Designing a minibinder against the Nudix hydrolase NudL

The target is the Nudix hydrolase domain of NudL, an uncharacterized protein from Yersinia enterocolitica serotype O:8 / biotype 1B. Its binding site spans strands and helices rich in hydrophobic residues, along with neighbouring loops.

Target sequence: SHHAAVLIPIVCRPEPTLLLTRRSDHLRKHAGQVAFPGGKADPQDSSLIETALREAEEEVAIPASAVHVLGQLAPLDSSSGFQVTPIVGLVPDNITFHGNEEEVAGLFEIPLYEALRLSRYYWLDIHRGGVN

Starting 76-residue minibinder: SKNEKAIRKMAEIVLKSVENGEDGDANKLAKELQKVFKEYGADDDMIYVIFILLAVYLVYPREKKKKILKEFLEEL

In silico complex, binder last:
């Protein structure tokens, strides 16, 4: 199966933020790349929502039960043959996030208001150096 | 660049959807953005721009998402 899901975690601060990860250095193929939490569907998952929430709990310690899902959106096809299904979820502002150090070099939040501008400046240039 | 052209077109599509008062059909919007992404040959590593656009669309009130999208397009 080539199905993956990501959580787009919107933290419900007075100004909403996106919670993002930076990939760990010992994952050298994608080292330093910014990502949403997520991963491949597991045969035991009952839905892609479950996939996204399970992976987010493992990677950044958001309890699955704390997430209010706003929507499961149409999957996006990658050139690698994976389908990635985005799950948009609201996360309360009282959750303490912890990164799984084996997979995540860091966690950070970007105000949602700023995220488009920053995506254009920072994330667009990361892959020109052959990080993929 | 292909990536910049795709991003501009995607943001324009989202803004037009908001201005037209569409019923908040994020799935229809997601399909349309994916179509542009593929049509312009944008790199897979730009996929998260689609996710951010959809988050803005879903989270903010109409007037605020219009402002965010207009400011973004002006800075391109």
């Amino acid at each position: 199966s080539h199905h993956a899901a990501v959580l787009i975690p919107i933290v419900c601060r007075p100004e909403p933020t996106l919670l993002l990860t930076r990939r760990s250095d010992h994952l050298r193929k994608h080292a330093g790349q910014v990502a949403f939490p997520g991963g491949k569907a597991d045969p035991q998952d009952s839905s892609l929502i479950e996939t996204a929430l399970r992976e987010a709990e493992e990677e950044v310690a958001i309890p699955a039960s704390a997430v209010h899902v706003l929507g499961q959106l149409a999957p996006l096809d990658s050139s690698s043959g994976f389908q990635v299904t985005p799950i948009v979820g609201l996360v309360p502002d009282n959750i303490t996030f912890h990164g799984n150090e084996e997979e995540v070099a860091g966690l950070f939040e970007i105000p949602l208001y700023e995220a488009l501008r920053l995506s254009r400046y920072y994330w667009l240039d990361i892959h020109r150096g052959g990080v993929n | 660049s292909k990536n910049e052209k795709a991003i501009r077109k995607m943001a324009e599509i989202v803004l037009k959807s908001v201005e037209n008062g569409e019923d908040g059909d994020a799935n229809k919007l997601a399909k349309e953005l994916q179509k542009v992404f593929k049509e312009y040959g944008a790199d897979d590593d730009m996929i998260y721009v689609i996710f951010i656009l959809l988050a803005v669309y879903l989270v903010y009130p109409r007037e605020k998402k219009k402002k965010i999208l207009k400011e973004f397009l002006e800075e391109l």

All structures and binding effects described here are computed, and none has been measured. Each trial mutates the best design so far, called the parent. At the start, the binder's helix 3 supplies much of the interface, with helices 2 and 4 also touching the target.

Trial 1. Do Y48→L, V49→Y and I68→W together give stronger binding than the parent has? Prediction: No, binding weakens. On helix 3, position 48 trades target S119 for F36 and W123, while position 49, which only grazed target S119, now reaches L116 and R120. On helix 4, the tryptophan keeps the contact with target Y113, hydrogen-bonds to its backbone and adds L116. Losses elsewhere, including binder I47 against target L76, may outweigh these gains, but no single mutation can be blamed.

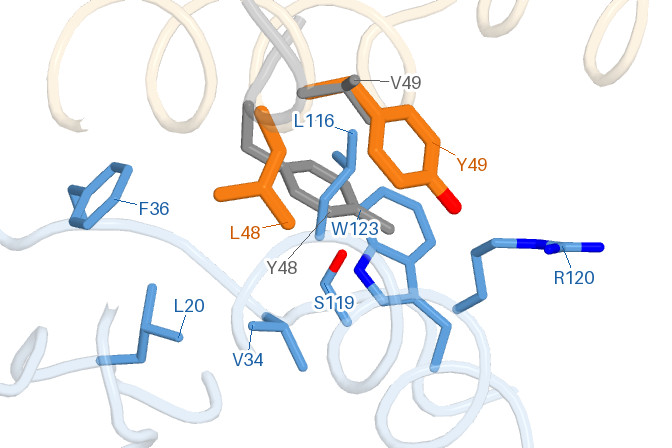
Y48→L and V49→Y near target F36, L116, R120 and W123, with old side chains gray, new ones orange and target residues blue. Dashes in these pictures mark polar contacts in a single prediction; some don't hold up in repeat predictions, and the text doesn't count them.

Trial 2. Does Q34→N cost us any binding? Prediction: No, it gains binding. Both amides rest against target L76 from helix 2. Glutamine hydrogen-bonds to the backbone of target P75, whereas asparagine, one carbon shorter, bonds to both the backbone and side chain of target D77. The shorter reach seems to suit these polar partners. Q34→N is carried forward.

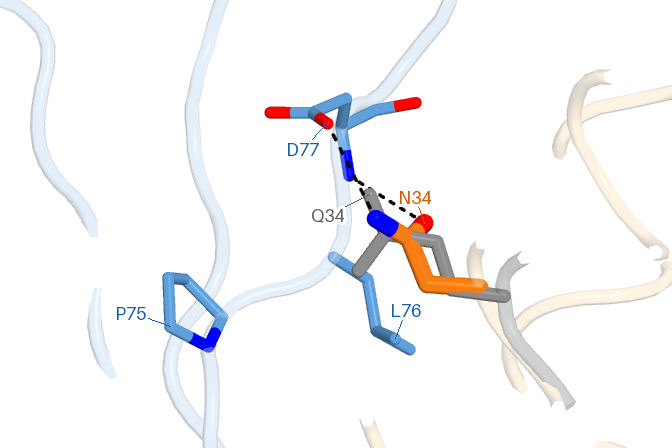
Q34→N beside target P75, L76 and D77.

Trial 3. Is it true that F51→Y would leave binding unaffected? Prediction: No, binding would drop. This helix 3 phenylalanine sits in a hydrophobic pocket formed by target V6, I8, F36, L76, V84 and P86. Tyrosine keeps all but V84. Its hydroxyl is probably the trouble, since burying a polar group without a hydrogen-bond partner is costly.

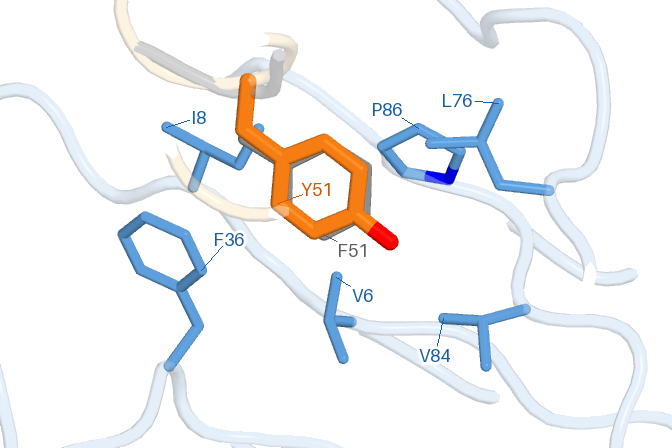
F51→Y among target V6, I8, F36, L76, V84 and P86.

Trial 4. Does Y60→W strengthen binding? Prediction: No, binding weakens sharply. From the loop after helix 3, tyrosine touches target P16, L112 and Y113 and hydrogen-bonds to the Y113 backbone. Tryptophan loses both that bond and P16. The larger ring apparently cannot replace a well-placed hydroxyl.

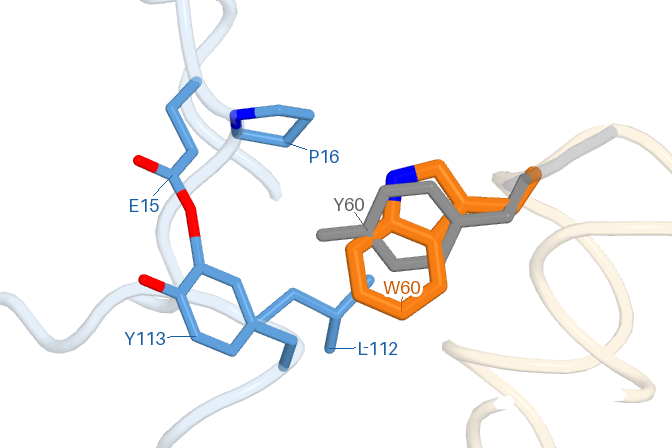
Y60→W with target E15, P16, L112 and Y113.

Trial 5. Do K38→H, Y48→I and V59→D cost us anything? Prediction: Yes, a great deal of binding is lost. Histidine on helix 2 replaces a salt bridge to target D77 with a hydrogen bond to its backbone. Position 48 gives up target A35, F36 and W123 for V34. Position 59, on helix 3, still meets target I10 and L112, but now presses a charge against those oily side chains. Any of these could hurt, and the trial does not separate them.

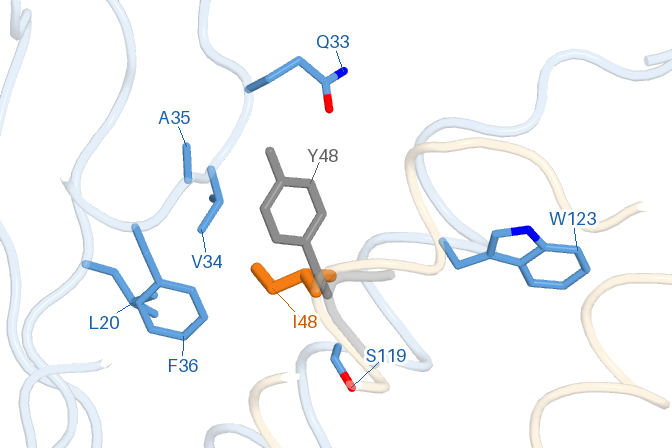
Y48→I near target V34, A35, F36 and W123.

Trial 6. Would F51→M leave binding unaffected? Prediction: Yes, essentially unaffected. Methionine touches the same pocket residues as phenylalanine, including target V84, which tyrosine missed. This suggests that the pocket needs a large nonpolar side chain that fits, and that an aromatic ring is optional. The parent keeps F51.

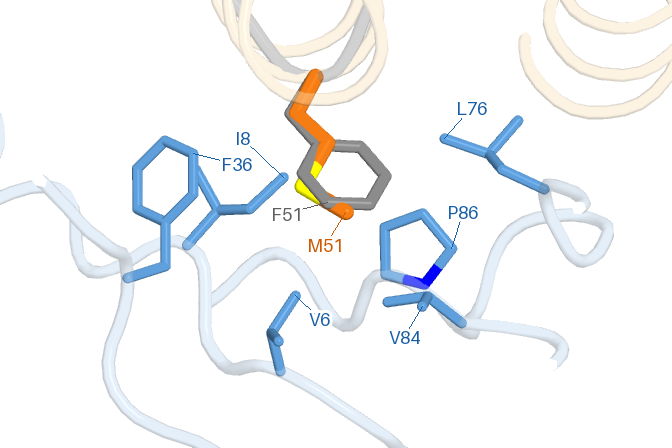
F51→M among target V6, I8, F36, L76, V84 and P86.

Trial 7. Does N27→S bring stronger binding? Prediction: No, binding roughly matches the parent's. Serine preserves the hydrogen bond that asparagine makes from helix 2 to the backbone of target A74, so either small polar residue seems able to do the job. The parent keeps N27.

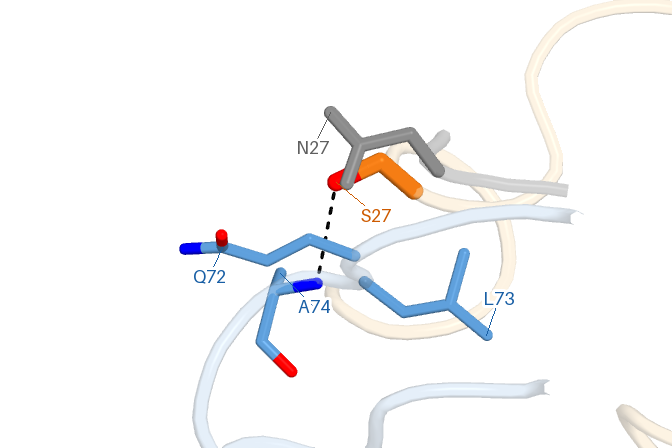
N27→S beside target Q72, L73 and A74.

Trial 8. Is there a cost to combining F51→I, I68→R and F72→N? Prediction: Yes, a large loss of binding. In the parent, F51 fills the pocket, I68 leans on target Y113, and F72 lies against target L116, R117 and R120. The mutant cannot be placed reliably on the target, so its contacts are unknown. A smaller, branched pocket residue and a more polar helix 4 plausibly erode hydrophobic packing, though each mutation's share is unclear.

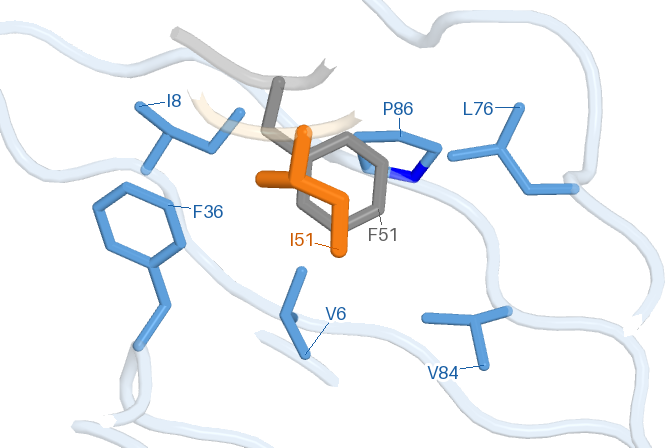
F51→I with target V6, I8, F36, L76, V84 and P86.

Trial 9. Is it true that N27→S, N34→Q and F72→L would leave binding as it is? Prediction: No, binding would drop steeply. Serine only brushes target A74 this time. Glutamine bonds to the backbone of target D77 but loses the bond to its side chain, and leucine keeps target L116 while giving up R117 and R120. Since N27→S alone is neutral, suspicion falls on the reversal of trial 2 and the smaller residue at 72, although the mutations may interact.

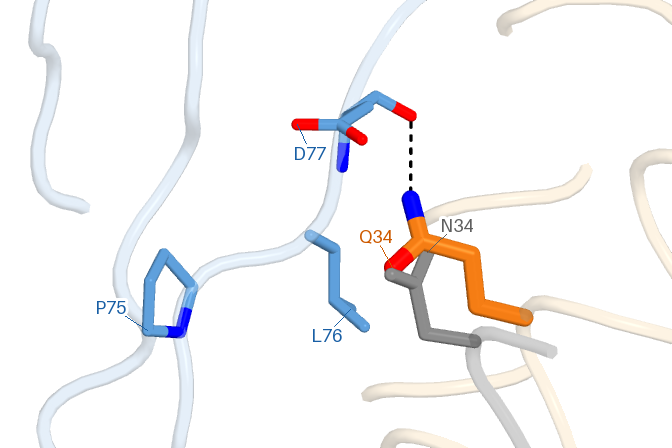
N34→Q beside target P75, L76 and D77.

Trial 10. Does L69→W improve on the parent's binding? Prediction: No, binding weakens greatly. The helix 4 leucine hardly reaches target L116, while tryptophan settles against it. Elsewhere, binder I47 loses target L76 and binder Y48 loses target W123. The local contact does not explain the drop, but the added bulk may disturb how the binder's helices sit.

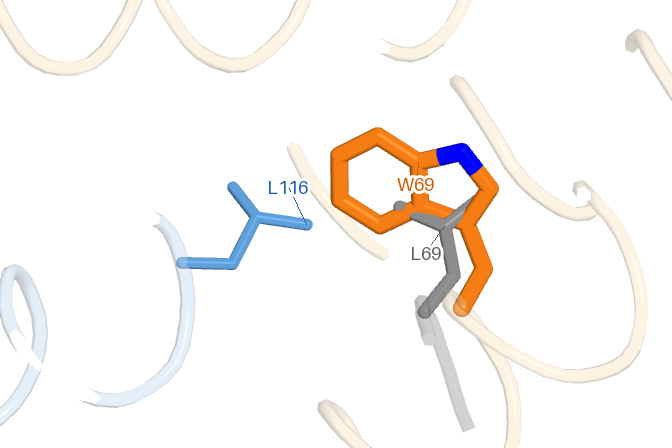
L69→W next to target L116.

Trial 11. Does N34→F cost us any binding? Prediction: Yes, the loss is large. Phenylalanine spreads over target A74, P75, L76 and P86, but its ring cannot make asparagine's hydrogen bonds to target D77, and the binder shifts on the target. Alongside the glutamine result, this suggests that a short polar side chain is worth more here than broad contact.

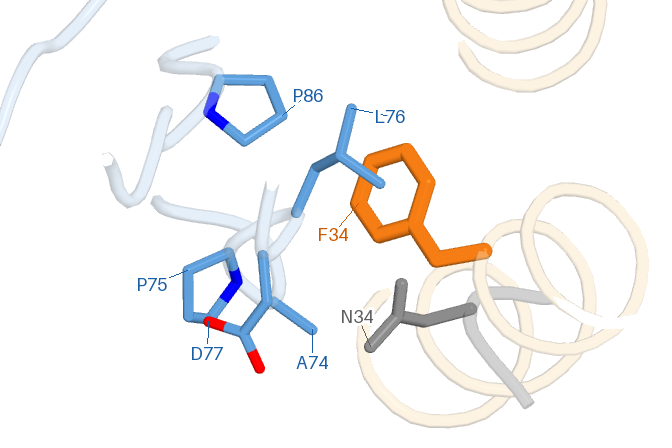
N34→F with target A74, P75, L76, D77 and P86.

Trial 12. Would D44→Y leave binding unchanged? Prediction: No, binding would fall sharply. At the start of helix 3, aspartate nestles against target S78 and S79, hydrogen-bonding to the backbone and side chain of S79. Tyrosine instead meets target L76 and I126, bonding to the I126 backbone, and the whole binder moves. The ring may simply be too large for the original position beside the serines.

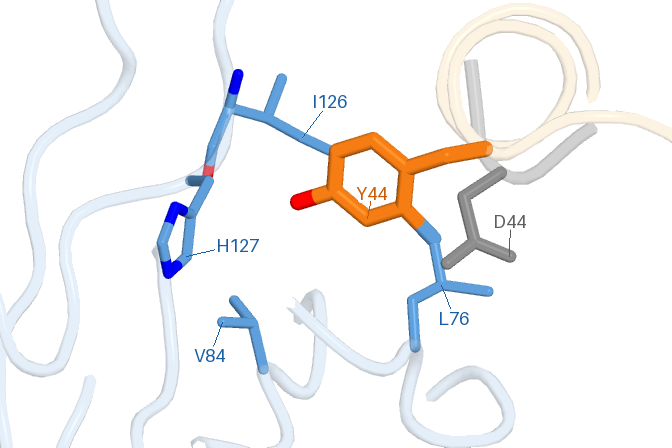
D44→Y near target L76, V84, I126 and H127, with the old binder laid onto the new pose.

Trial 13. Does Y48→D give stronger binding than the parent has? Prediction: Yes, stronger binding results. Tyrosine lies against target A35, F36 and W123. Aspartate lets go of A35, keeps the others and adds a hydrogen bond to W123, whose ring NH is a natural donor for a carboxylate. Nearby, binder D45 gains a hydrogen bond to target Q33, and binder M46 meets target L124. The new polar pairing may explain the gain; the leucine and isoleucine tried here in combinations could not offer it. Y48→D joins Q34→N in the parent.

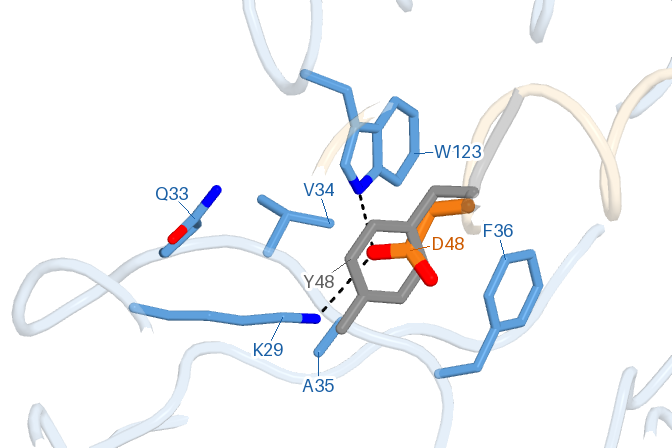
Y48→D near target Q33, A35, F36 and W123.

Trial 14. Does N3→H cost us anything? Prediction: No cost; binding holds. On helix 1, asparagine has no lasting contact with the target, while histidine reaches target L124. Binder F37 also gains contacts along target L76 to S78, but binder D44 loses its hydrogen bonds to target S79. These changes may cancel, which hints that lost hydrogen bonds are not the whole story in trial 12. The parent keeps N3.

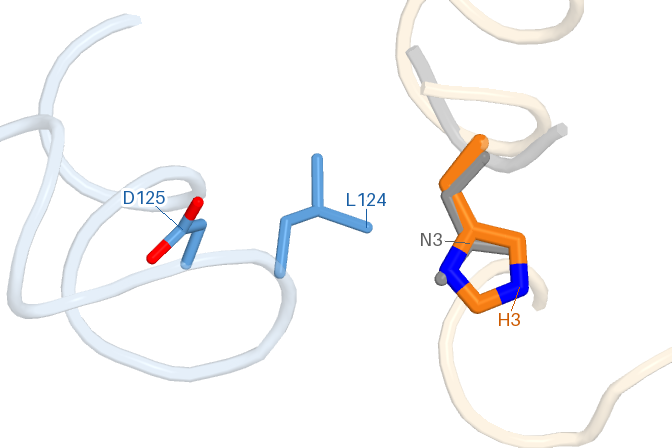
N3→H beside target L124 and D125.

Trial 15. Is it true that N27→S would leave the current parent's binding unaffected? Prediction: Yes, essentially unaffected. Serine again preserves the hydrogen bond to the backbone of target A74, and now touches target L73 too. That extra contact brings no clear benefit, and the mutation is not kept.

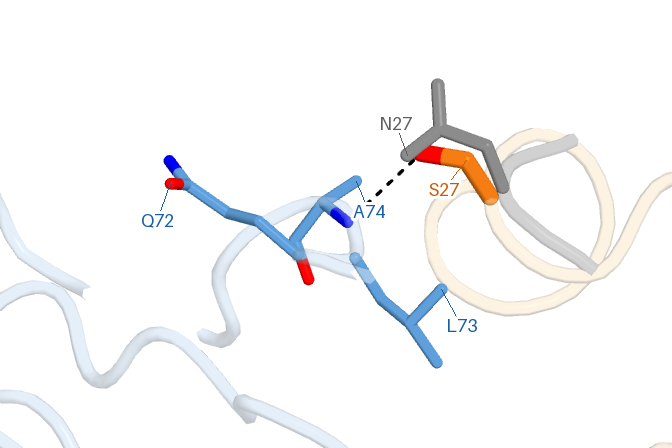
N27→S with target Q72, L73 and A74.

Trial 16. Do F51→Y, L53→Y and L54→W strengthen binding? Prediction: No, binding weakens severely. Tyrosine at 51 again loses target V84, and here L76 as well. Position 53 still touches only target L116, while position 54 keeps target L73 and adds P86. Binder N27 and K31 both lose their hold on target A74, so a bulkier helix 3 may be pushing helix 2 away. F51→Y is unfavorable alone in trial 3, but the other mutations are not isolated.

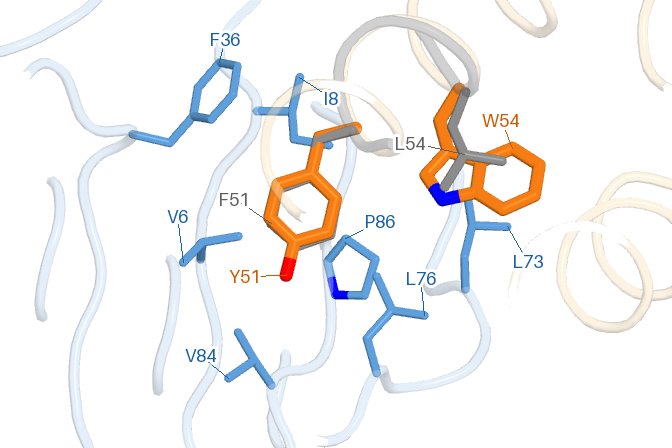
F51→Y and L54→W among target F36, L73, L76, V84 and P86.

Trial 17. Does I52→Y carry a cost? Prediction: Yes, much binding is lost. From helix 3, isoleucine fits among target F36, A115, L116 and W123. Tyrosine adds target L18 and S119 but loses W123, while binder M46 and I47 lose target L124 and L76, respectively. The longer, more polar side chain probably disrupts an already snug fit.

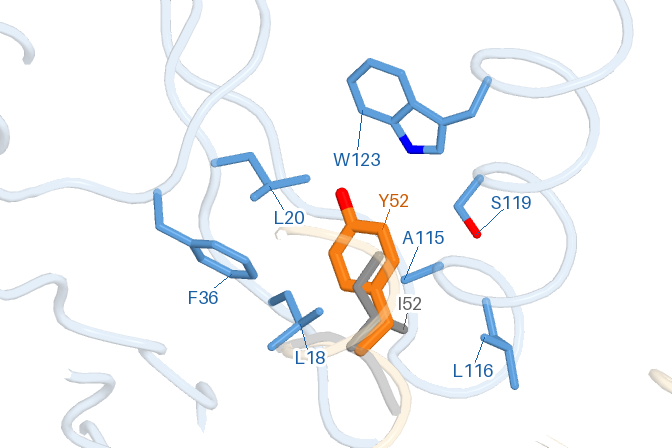
I52→Y among target L18, F36, A115, L116, S119 and W123.

Trial 18. Would A26→F, N27→L and I47→T leave binding unaffected? Prediction: No, binding would drop a long way. In the parent, A26 on helix 2 touches target L73, N27 bonds to the backbone of target A74, and I47 on helix 3 rests on target L76 and S78. No dependable arrangement emerges for the mutant complex, so contacts cannot settle the cause. Added bulk at 26, a lost hydrogen-bonding group at 27 and less hydrophobic surface at 47 are all candidates.

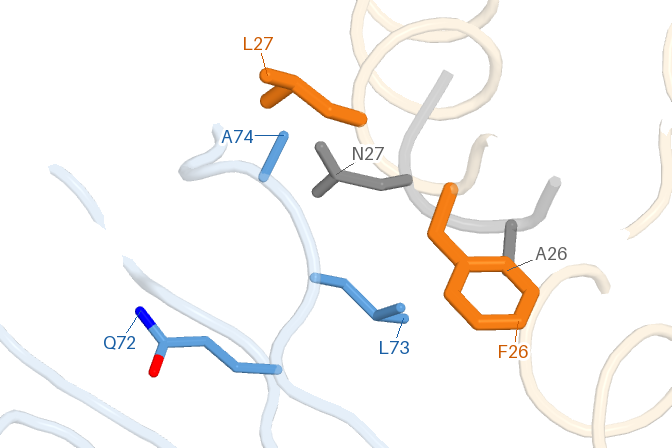
A26→F and N27→L with target Q72, L73 and A74.

Trial 19. Do N27→S, K31→R and L58→I bring stronger binding? Prediction: Yes, binding strengthens. Serine keeps the bond to the backbone of target A74 and adds contact with L73. Arginine on helix 2 rests on target A74 as lysine did, and isoleucine on helix 3 takes over leucine's contact with target V88. These similar contacts do not explain the gain. N27→S alone is neutral, so the benefit presumably involves one or both of the other mutations. All three are kept.

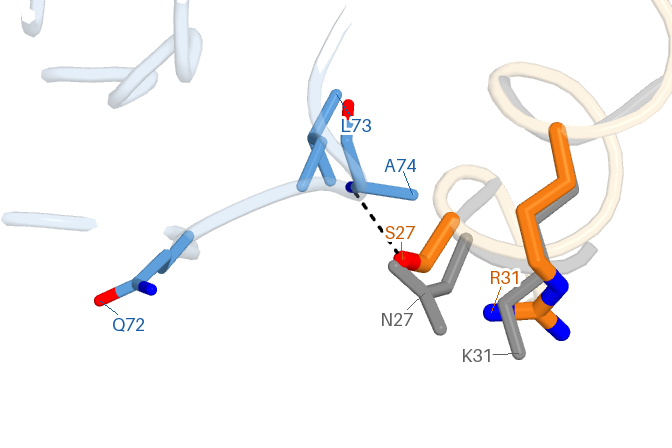
N27→S and K31→R beside target Q72, L73 and A74.

The best design overall comes from trial 19 and carries N27→S, K31→R, Q34→N, Y48→D and L58→I. It is predicted to bind far better than the starting design, and its interface is modelled with confidence.

Final sequence: SKNEKAIRKMAEIVLKSVENGEDGDASKLARELNKVFKEYGADDDMIDVIFILLAVYIVYPREKKKKILKEFLEEL

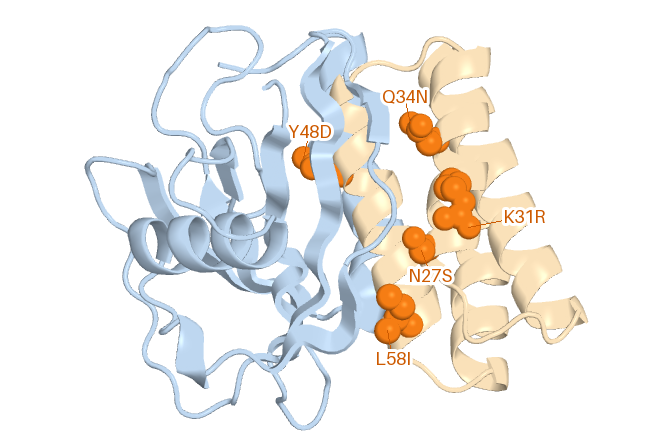
The final complex, with the target pale blue, the binder pale orange and side chains that differ from the start as orange spheres.

What does NudL want from a binder? The predictions favor a closely fitted hydrophobic face on helix 3. Position 51 takes phenylalanine or methionine for the pocket around target F36 and V84, with isoleucine preferred over tyrosine at 52. The best design extends this face with aliphatic residues at 47, 53, 54, 58 and 59, and keeps I68 and F72 against target Y113 and L116, though these positions are tested only in combinations.

Around that face, the predictions favor short polar side chains that meet specific partners: asparagine at 34 for target D77, aspartate at 44 for target S79, aspartate at 48 for target W123, and serine or asparagine at 27 for the backbone of target A74. Tyrosine suits position 60, where it both packs and bonds to the backbone of target Y113.

The predictions argue against a hydroxyl at 51 and against enlarging 34, 44, 52, 60 or 69 with bulky aromatics. Such rings often find new contacts, but they tend to displace the ones this target appears to favor.